A binder for this site on the ribosomal subunit interface protein from Oceanimonas has a mixed surface to cover. Arginines and lysines lie close to acidic residues, while leucines and tyrosines offer patches of nonpolar contact. The problem is to cover those patches while giving the polar groups around them something in exchange for the water they lose.

The target sequence: MSIAITSHVIDITPAIRERIESRFEKLNRRQIALITPHVVIQKEGLNYQVEASAGLPGETLFAQAEDENLYAAINDLGQKLERQLTRYAEKPLAQRSQTAQPVAEQEEE

The starting design, a 69-residue minibinder with two helices joined by an acidic loop: QSIEEIIREALREFREFAARNLRKFEEMMEEDDDDDDDDEEERKEMKADMFRMLAKEFPEYLKEKLKKQ

Predicted starting complex, target first:
């Protein structure tokens, strides 16, 4: 899987890239295609903010995490993405294709 | 507040920050034990990388502390 990683504040080391890829590889085990996955890393003071986005059939996967430790932020980001993908995978297929969905708190758009 | 006091406090604060970072890293690696792909060398590389990042952060942290004088 090819993941675009953007950082404005730190060099992306092989260890950082490998950790991000590892989190996305866990998502890939569900065999749902992730379209153009992208991770952004930012920092304010001693605090890292990470966000991830990827396309899914019928919606967008997006999560954010924040931590003073970059690797902890990446792990939390992966857990949030996994929960969202689980919810997506448990929807009936008709809903995942964007067929006439009403706005509801339980639906991901 | 004297320059010496500012430096001592900054050192204490950054040491506690680094200790928190290390504890959080160790806890994360334990929570993620169902991911058996992690080998000991990868964990060593991530830890070394973390310490390199901290080493780059402290001079900037100290400069900001002294700048507020």
């Amino acid at each position: 899987m090819s993941i675009a990683i953007t950082s404005h504040v730190i060099d992306i080391t092989p260890a950082i890239r490998e950790r991000i890829e590892s989190r996305f590889e866990k998502l890939n085990r569900r065999q749902i295609a992730l379209i153009t996955p992208h991770v952004v890393i930012q920092k304010e003071g001693l605090n890292y903010q990470v966000e991830a986005s990827a396309g899914l059939p019928g919606e967008t996967l997006f999560a954010q995490a924040e931590d003073e430790n970059l690797y902890a932020a990446i792990n939390d980001l992966g857990q949030k993405l996994e929960r969202q993908l689980t919810r997506y995978a448990e929807k009936p297929l008709a809903q995942r294709s964007q067929t006439a969905q009403p706005v509801a708190e339980q639906e991901e758009e | 507040q004297s320059i010496e006091e500012i430096i001592r406090e900054a050192l204490r604060e950054f040491r506690e920050f680094a200790a928190r970072n290390l504890r959080k890293f160790e806890e994360m690696m334990e929570e993620d034990d169902d991911d058996d792909d992690d080998d000991e060398e990868e964990r060593k590389e991530m830890k070394a990388d973390m310490f390199r990042m901290l080493a780059k952060e402290f001079p900037e942290y100290l400069k900001e502390k002294l700048k507020k004088q």

All structures and effects here come from computation and interface scoring, with nothing measured by experiment. Each mutant is compared with the parent sequence, meaning the best design up to that point.

## Asp34Glu

Asp34, in the binder's loop, only grazes the target's Lys26. Lengthening it to glutamate is predicted to be harmless, with no real gain either. Glu34 keeps the negative charge and finds no lasting partner, which suggests that this position contributes little. The parent sequence stays.

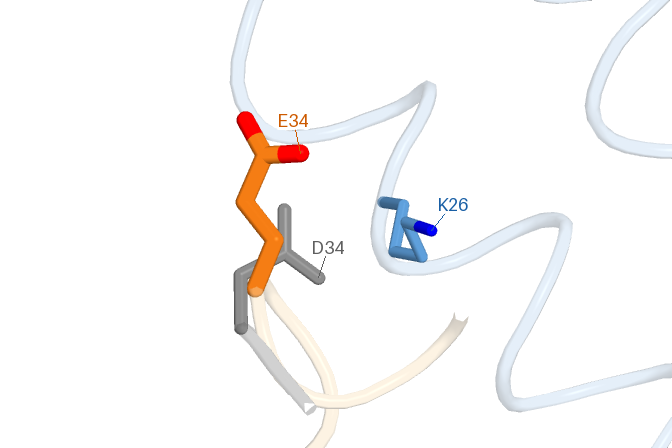
Asp34Glu beside the target's Lys26, with the old side chain in gray, the new one in orange and the target in blue. Each close-up shows one of several predicted models, with close polar atoms joined by dashes; some don't hold up in repeat predictions, and the text doesn't count them.

## Glu57Gln

On the binder's second helix, Glu57 lies against the target's Lys43 and Leu46, forming a salt bridge with the lysine and a hydrogen bond with Tyr48. With Glu57Gln, computed binding holds level, so glutamate stays. The neutral amide gives up the salt bridge but keeps the packing and the hydrogen bond. The charge appears dispensable.

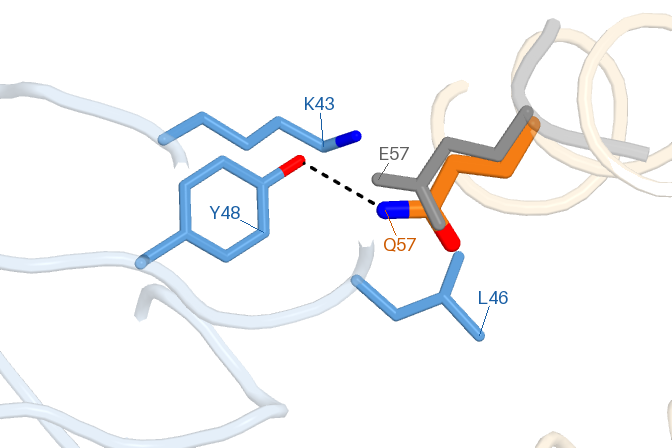
Glu57Gln with the target's Lys43, Leu46 and Tyr48.

## Ala19Glu

The binder's Ala19 sits on the first helix and makes no persistent contact with the target. Ala19Glu leaves predicted affinity about where it was and is not kept. The glutamate finds no partner either, so the added charge probably just meets water.

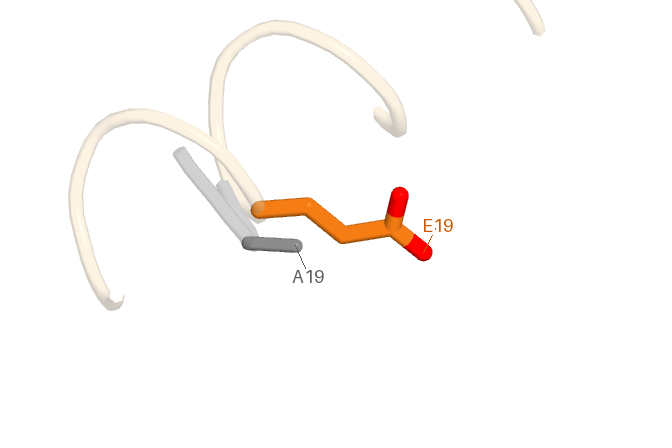
Ala19Glu, with no target residue near enough to be drawn.

## Asp38Val

Asp38 in the binder's loop forms a salt bridge with the target's Arg19. Replacing it with a small, branched hydrocarbon is expected to help, and Asp38Val enters the parent sequence.

Val38 only brushes Arg19, so the new contacts do not explain the gain. One possibility is that a loop so crowded with acids settles more easily with one charge fewer.

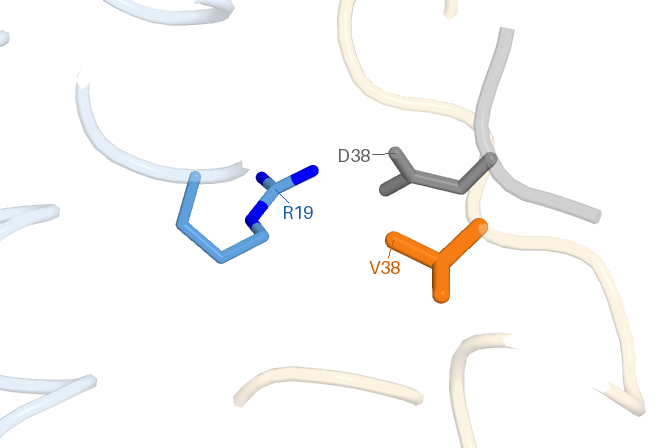
Asp38Val next to the target's Arg19.

## Met46Arg

Met46, on the binder's second helix, rests against the target's Arg19 and Tyr71. With arginine in its place, computed binding goes down sharply, and the mutant is dropped.

The complex can no longer be modelled with confidence, so there are no new contacts to trust. A likely cause is that a positive charge lands beside Arg19, in a spot that suited methionine's flexible, nonpolar chain.

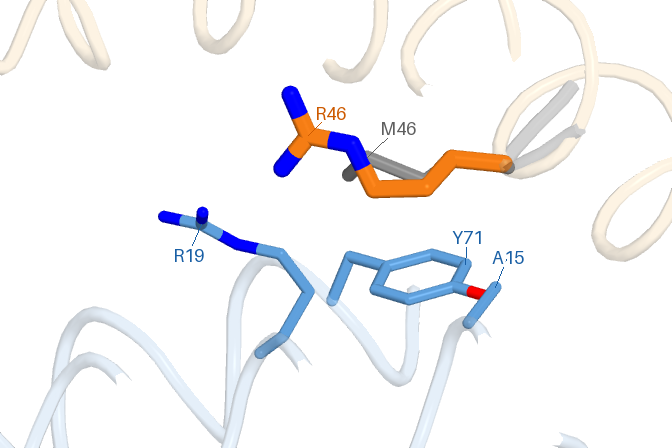
Met46Arg, laid onto the earlier design's pose, with the target's Ala15, Arg19 and Tyr71.

## Asp32Leu

The binder's loop residue Asp32 paired with the target's Arg19 in the starting design, but has no stable contact in the current parent sequence. Predicted affinity increases with Asp32Leu, and the mutation is carried forward.

Leu32 lightly touches the target's Arg19, Arg23 and Asn75, while the binder's Lys24 loses its packing against the target's Ala72. These small shifts are a weak explanation, though trading an idle charge for a little nonpolar contact may contribute.

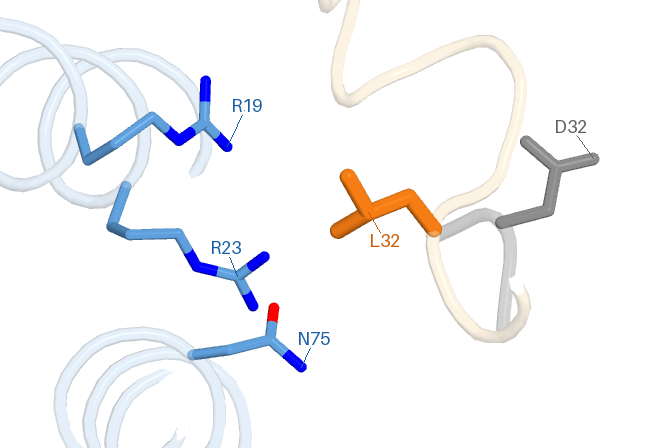
Asp32Leu, with the old binder laid onto the new pose, near the target's Arg19, Arg23 and Asn75.

## Glu45Ser

Glu45, on the binder's second helix, just reaches the target's Ala15. Shrinking it to serine is predicted to be neutral, and the parent sequence is unchanged. Ser45 makes the same faint contact. In the starting design the glutamate lay near the like charge of the target's Glu18, but removing it brings no evident benefit.

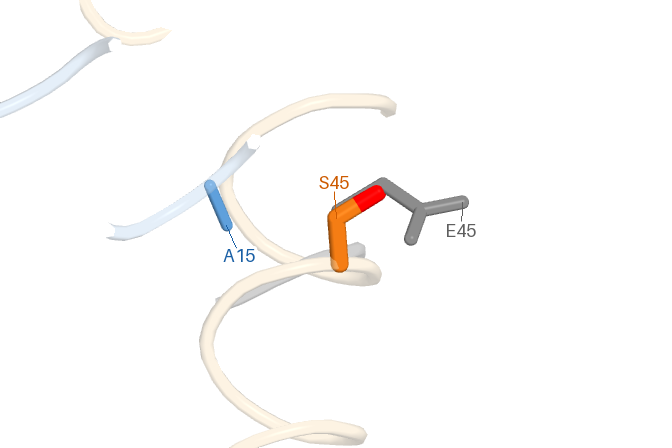
Glu45Ser beside the target's Ala15.

## Glu57Ile

The binder's Glu57 currently pairs with the target's Lys43 and leans on Leu46. Glu57Ile, which removes the polar group altogether, is about equal by the score and is not adopted. Ile57 still lies along Lys43, without the salt bridge or the Leu46 contact. Together with the glutamine mutant, this suggests that some packing against the lysine is enough.

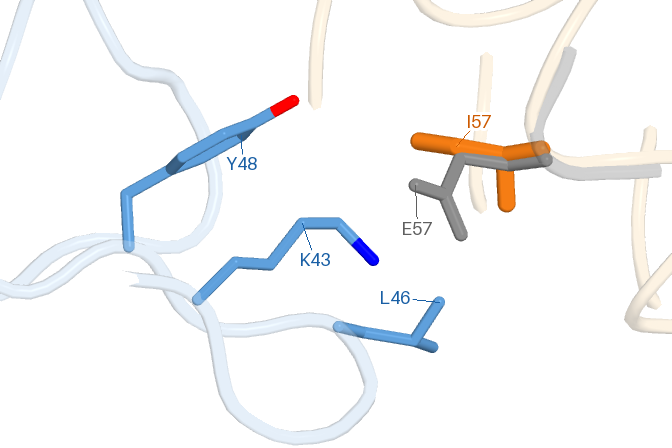
Glu57Ile with the target's Lys43, Leu46 and Tyr48.

## Asp49Glu

Asp49, on the binder's second helix, fits against the target's Thr13 and Tyr71 and hydrogen bonds to both. Asp49Glu adds a single methylene and is expected to hurt, so aspartate stays.

Glu49 keeps the bond to Thr13 and packs against Thr13 and Ala15, but loses its hold on Tyr71. Since the charge is the same, the likely issue is reach: the longer chain seems to carry the carboxylate past the point where it can serve both hydroxyls.

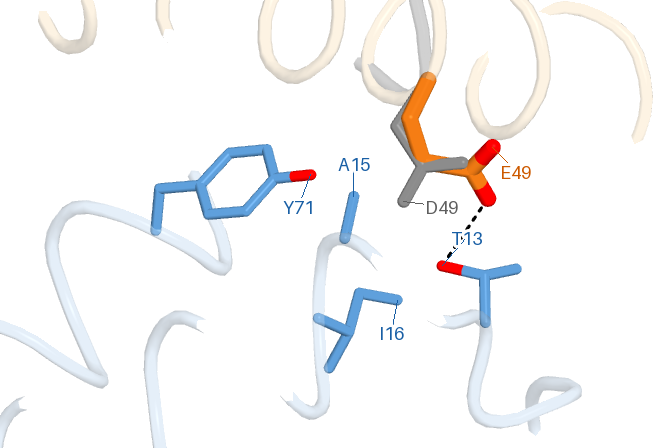
Asp49Glu among the target's Thr13, Ala15, Ile16 and Tyr71.

## Phe17His

The ring of Phe17, on the binder's first helix, lies against the target's Leu46 and Glu68. Phe17His is superior by the score and joins Asp38Val + Asp32Leu in the parent sequence.

His17 preserves the packing and adds a hydrogen bond to Glu68. Histidine plausibly suits this border between nonpolar and acidic surface because its ring offers a flat face to the leucine and an NH group to the carboxylate.

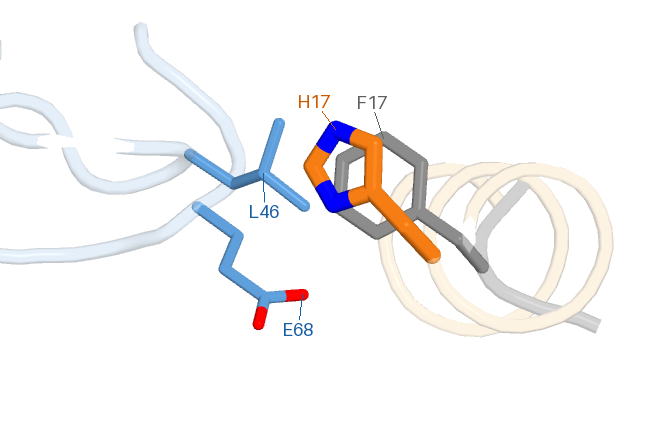
Phe17His with the target's Leu46 and Glu68.

## Glu45Ile

The binder's Glu45 still has only a glancing contact with the target's Ala15. Isoleucine here leaves computed binding essentially unchanged and is not kept. Ile45 engages the alanine no more firmly. Acidic, small polar and nonpolar side chains all fare alike, as one would expect at the rim of an interface.

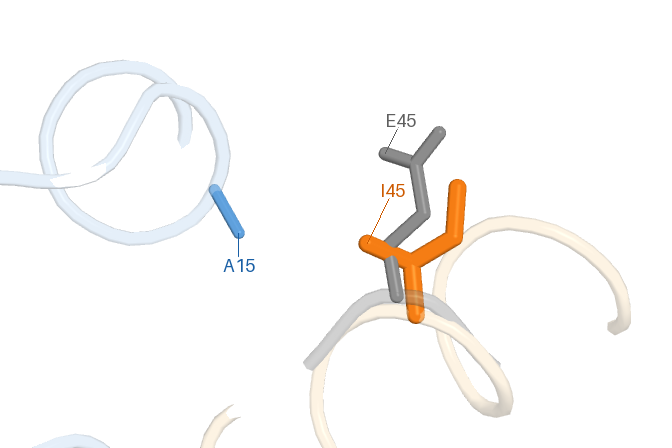
Glu45Ile beside the target's Ala15.

## Met50Gln

Met50, on the binder's second helix, makes light contact with the target's Asn69 and Tyr71. Met50Gln is predicted to be harmful, and methionine is retained.

Gln50 does form a hydrogen bond to Asn69. That bond may not repay the cost of stripping water from an amide, or methionine may support the binder's own packing. The contacts alone do not settle it.

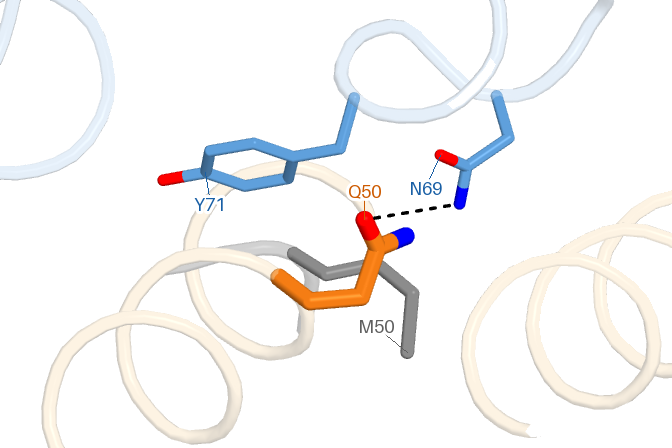
Met50Gln with the target's Asn69 and Tyr71.

## Tyr61Phe

Tyr61, on the binder's second helix, leans against the target's Leu46. Removing its hydroxyl with Tyr61Phe is predicted to be harmless but no improvement, so tyrosine stays. Phe61 meets Leu46 too, implying that the ring supplies the contact and the hydroxyl adds little.

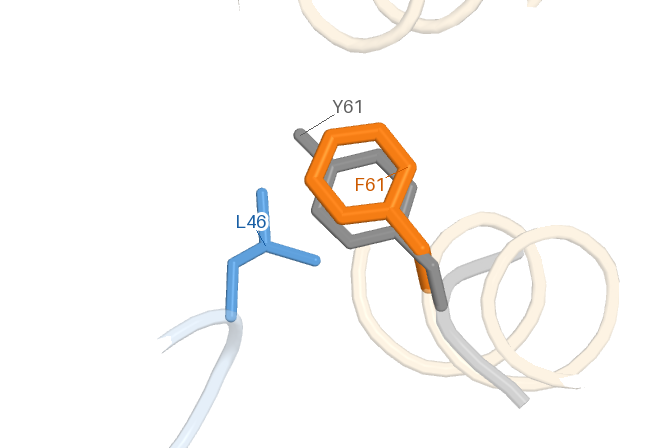
Tyr61Phe against the target's Leu46.

## Phe14Ile

From the binder's first helix, Phe14 also contacts the target's Leu46. Predicted affinity decreases with Phe14Ile, and the mutant is set aside.

Ile14 has no sustained contact with the target, and a hydrogen bond gained between the binder's Glu57 and the target's Tyr48 does not compensate. Being nonpolar seems insufficient here, probably because isoleucine lacks the reach and breadth of the ring.

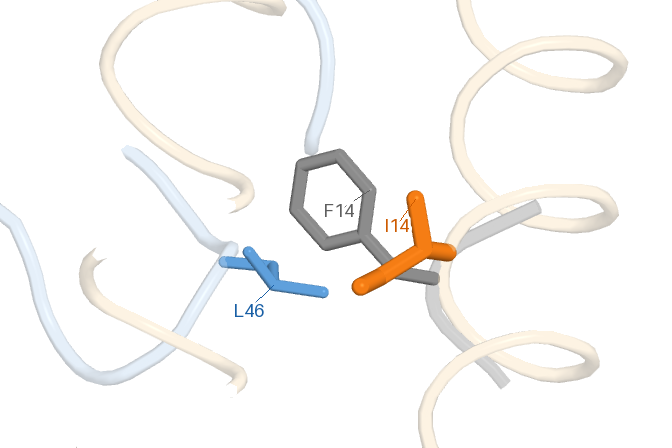
Phe14Ile near the target's Leu46.

## Asp36Leu

The binder's loop residue Asp36 forms salt bridges with the target's Arg23 and Lys26. For Asp36Leu, computed binding barely moves, and the parent sequence stands.

The contacts change considerably, however. Leu36 nestles against the target's Ser22, Arg23 and Lys26, and its backbone hydrogen bonds to Arg19. The binder's Asp35 and Glu42 gain packing against the target's Lys26 and Arg19, respectively, while the binder's Asp33 comes near the like charge of the target's Glu82. The gains and losses appear to cancel.

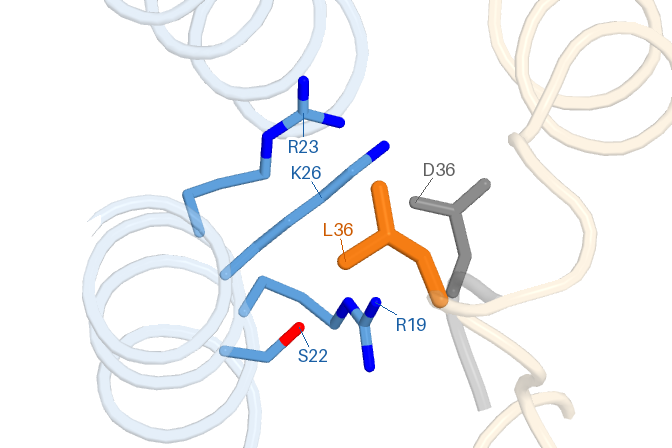
Asp36Leu with the target's Arg19, Ser22, Arg23 and Lys26.

## Phe25Leu

Phe25, on the binder's first helix, sits against the target's Tyr71. Phe25Leu is expected neither to help nor to hurt, and is not carried forward.

Leu25 maintains the Tyr71 contact, so an aromatic ring seems optional. Elsewhere, the binder's Lys24 gains contact with the target's Asn69, and the binder's Asp35 loses a salt bridge to the target's Arg29.

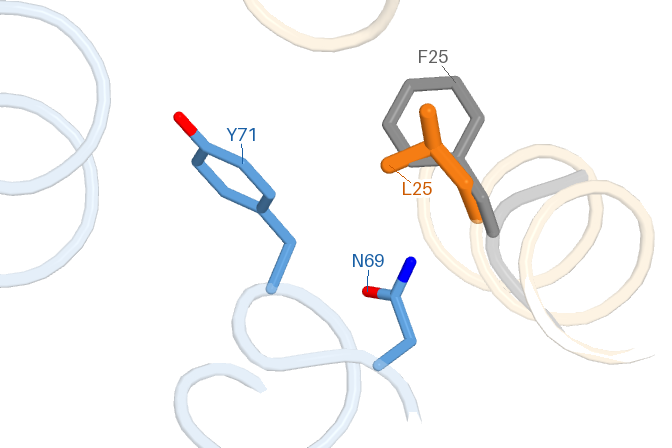
Phe25Leu with the target's Asn69 and Tyr71.

## Lys56Arg

Lys56, on the binder's second helix, skims the target's Asp11. Swapping it for arginine makes little difference to predicted affinity, and lysine remains. Arg56 has no lasting contact with the target. An opposite charge nearby evidently does not guarantee a salt bridge.

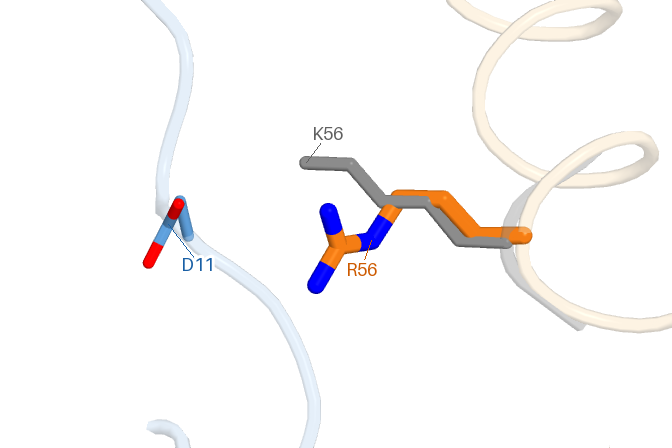
Lys56Arg near the target's Asp11.

## Asp49Tyr

The binder's Asp49 links the target's Thr13 and Tyr71 through hydrogen bonds and close packing. Asp49Tyr, which puts a large ring there, is far inferior by the score and is discarded.

Tyr49 presses against the target's Thr13, Ile16 and Tyr71 without aspartate's hydrogen bonds. Tyr71 gains a backbone hydrogen bond with the binder's Met46 but loses contact with the binder's Met53. Bulk appears to disturb the fit around Tyr71 and to be a poor substitute for a well-placed carboxylate.

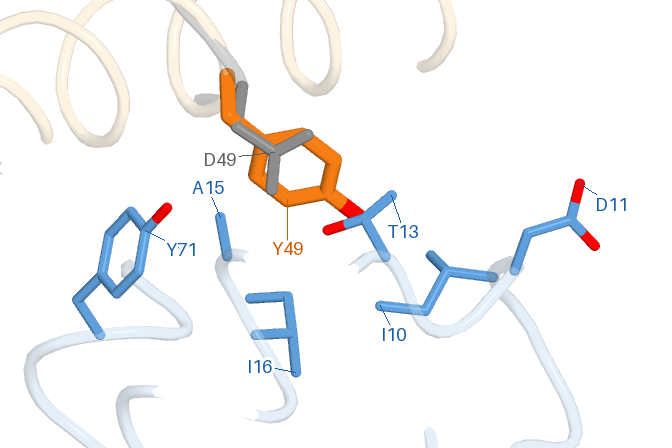
Asp49Tyr among the target's Ile10, Asp11, Thr13, Ala15, Ile16 and Tyr71.

## Asp49Pro

Asp49Pro replaces the same binder aspartate, the partner of the target's Thr13 and Tyr71, with a compact ring. Computed binding goes down steeply, and aspartate is kept.

Pro49 only rests against Thr13. The binder's Met53 again loses the target's Tyr71. New contacts from the binder's Met46 to the target's Ala15 and Tyr71, and from the binder's Lys24 to the target's Asn69, do not make up for the losses. Proline may also strain the helix, but all the replacements at this position lose aspartate's hydrogen bond to Tyr71, a likely shared cause.

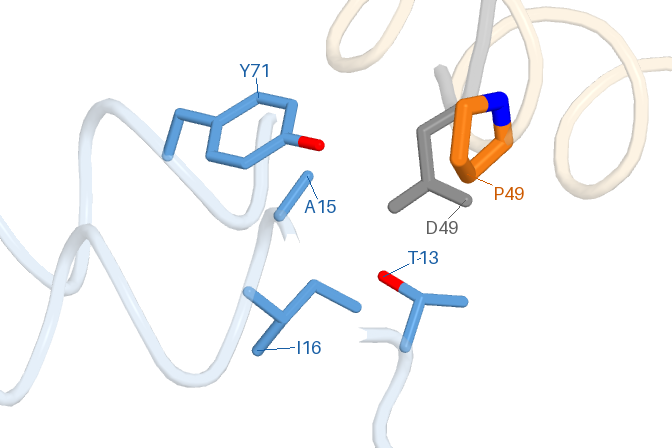
Asp49Pro with the target's Thr13, Ala15, Ile16 and Tyr71.

## What the target wants

The best design carries Phe17His + Asp32Leu + Asp38Val. Its predicted binding is far better than that of the starting design, and its interface is modelled with confidence.

Its sequence: QSIEEIIREALREFREHAARNLRKFEEMMEELDDDDDVDEEERKEMKADMFRMLAKEFPEYLKEKLKKQ

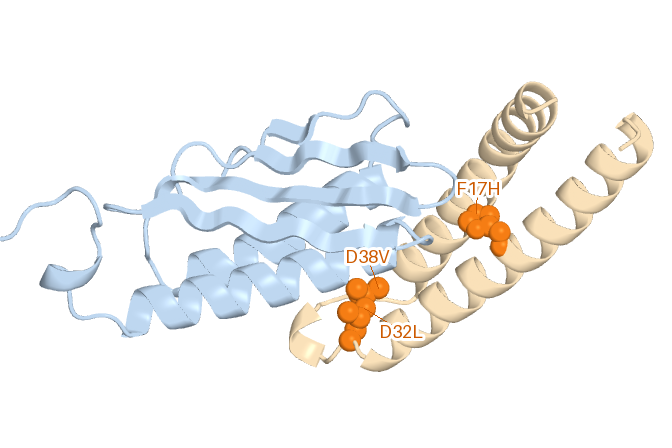
The final complex, with the target in pale blue, the binder in pale orange and the side chains that differ from the start as orange spheres.

The predictions favor a nonpolar collar around the target's Tyr71, supplied by the binder's Phe25, Met28, Met46 and Met53, with leucine also acceptable at 25. Beside it, binder position 49 wants the short carboxylate of aspartate, bonded to the target's Thr13 and Tyr71. Glutamate, tyrosine and proline are all to be avoided there, as are arginine at 46 and glutamine at 50.

Around the target's Leu46, the models favor rings on the binder: phenylalanine over isoleucine at 14, tyrosine or phenylalanine at 61, and histidine at 17, where it can also bond to the target's Glu68. The binder's Arg20, Asn21 and Lys24 add polar contacts along the target's Asp67, Glu68 and Asn69, though these positions were not varied.

Salt bridges at binder positions 36 and 57 appear replaceable, and positions 19, 34, 45 and 56 tolerate the changes tried. In the binder's loop, the predictions favor leucine at 32 and valine at 38 over aspartate, despite the basic target surface nearby. Overall, they favor well-fitted packing and precisely placed hydrogen bonds over simply matching charges.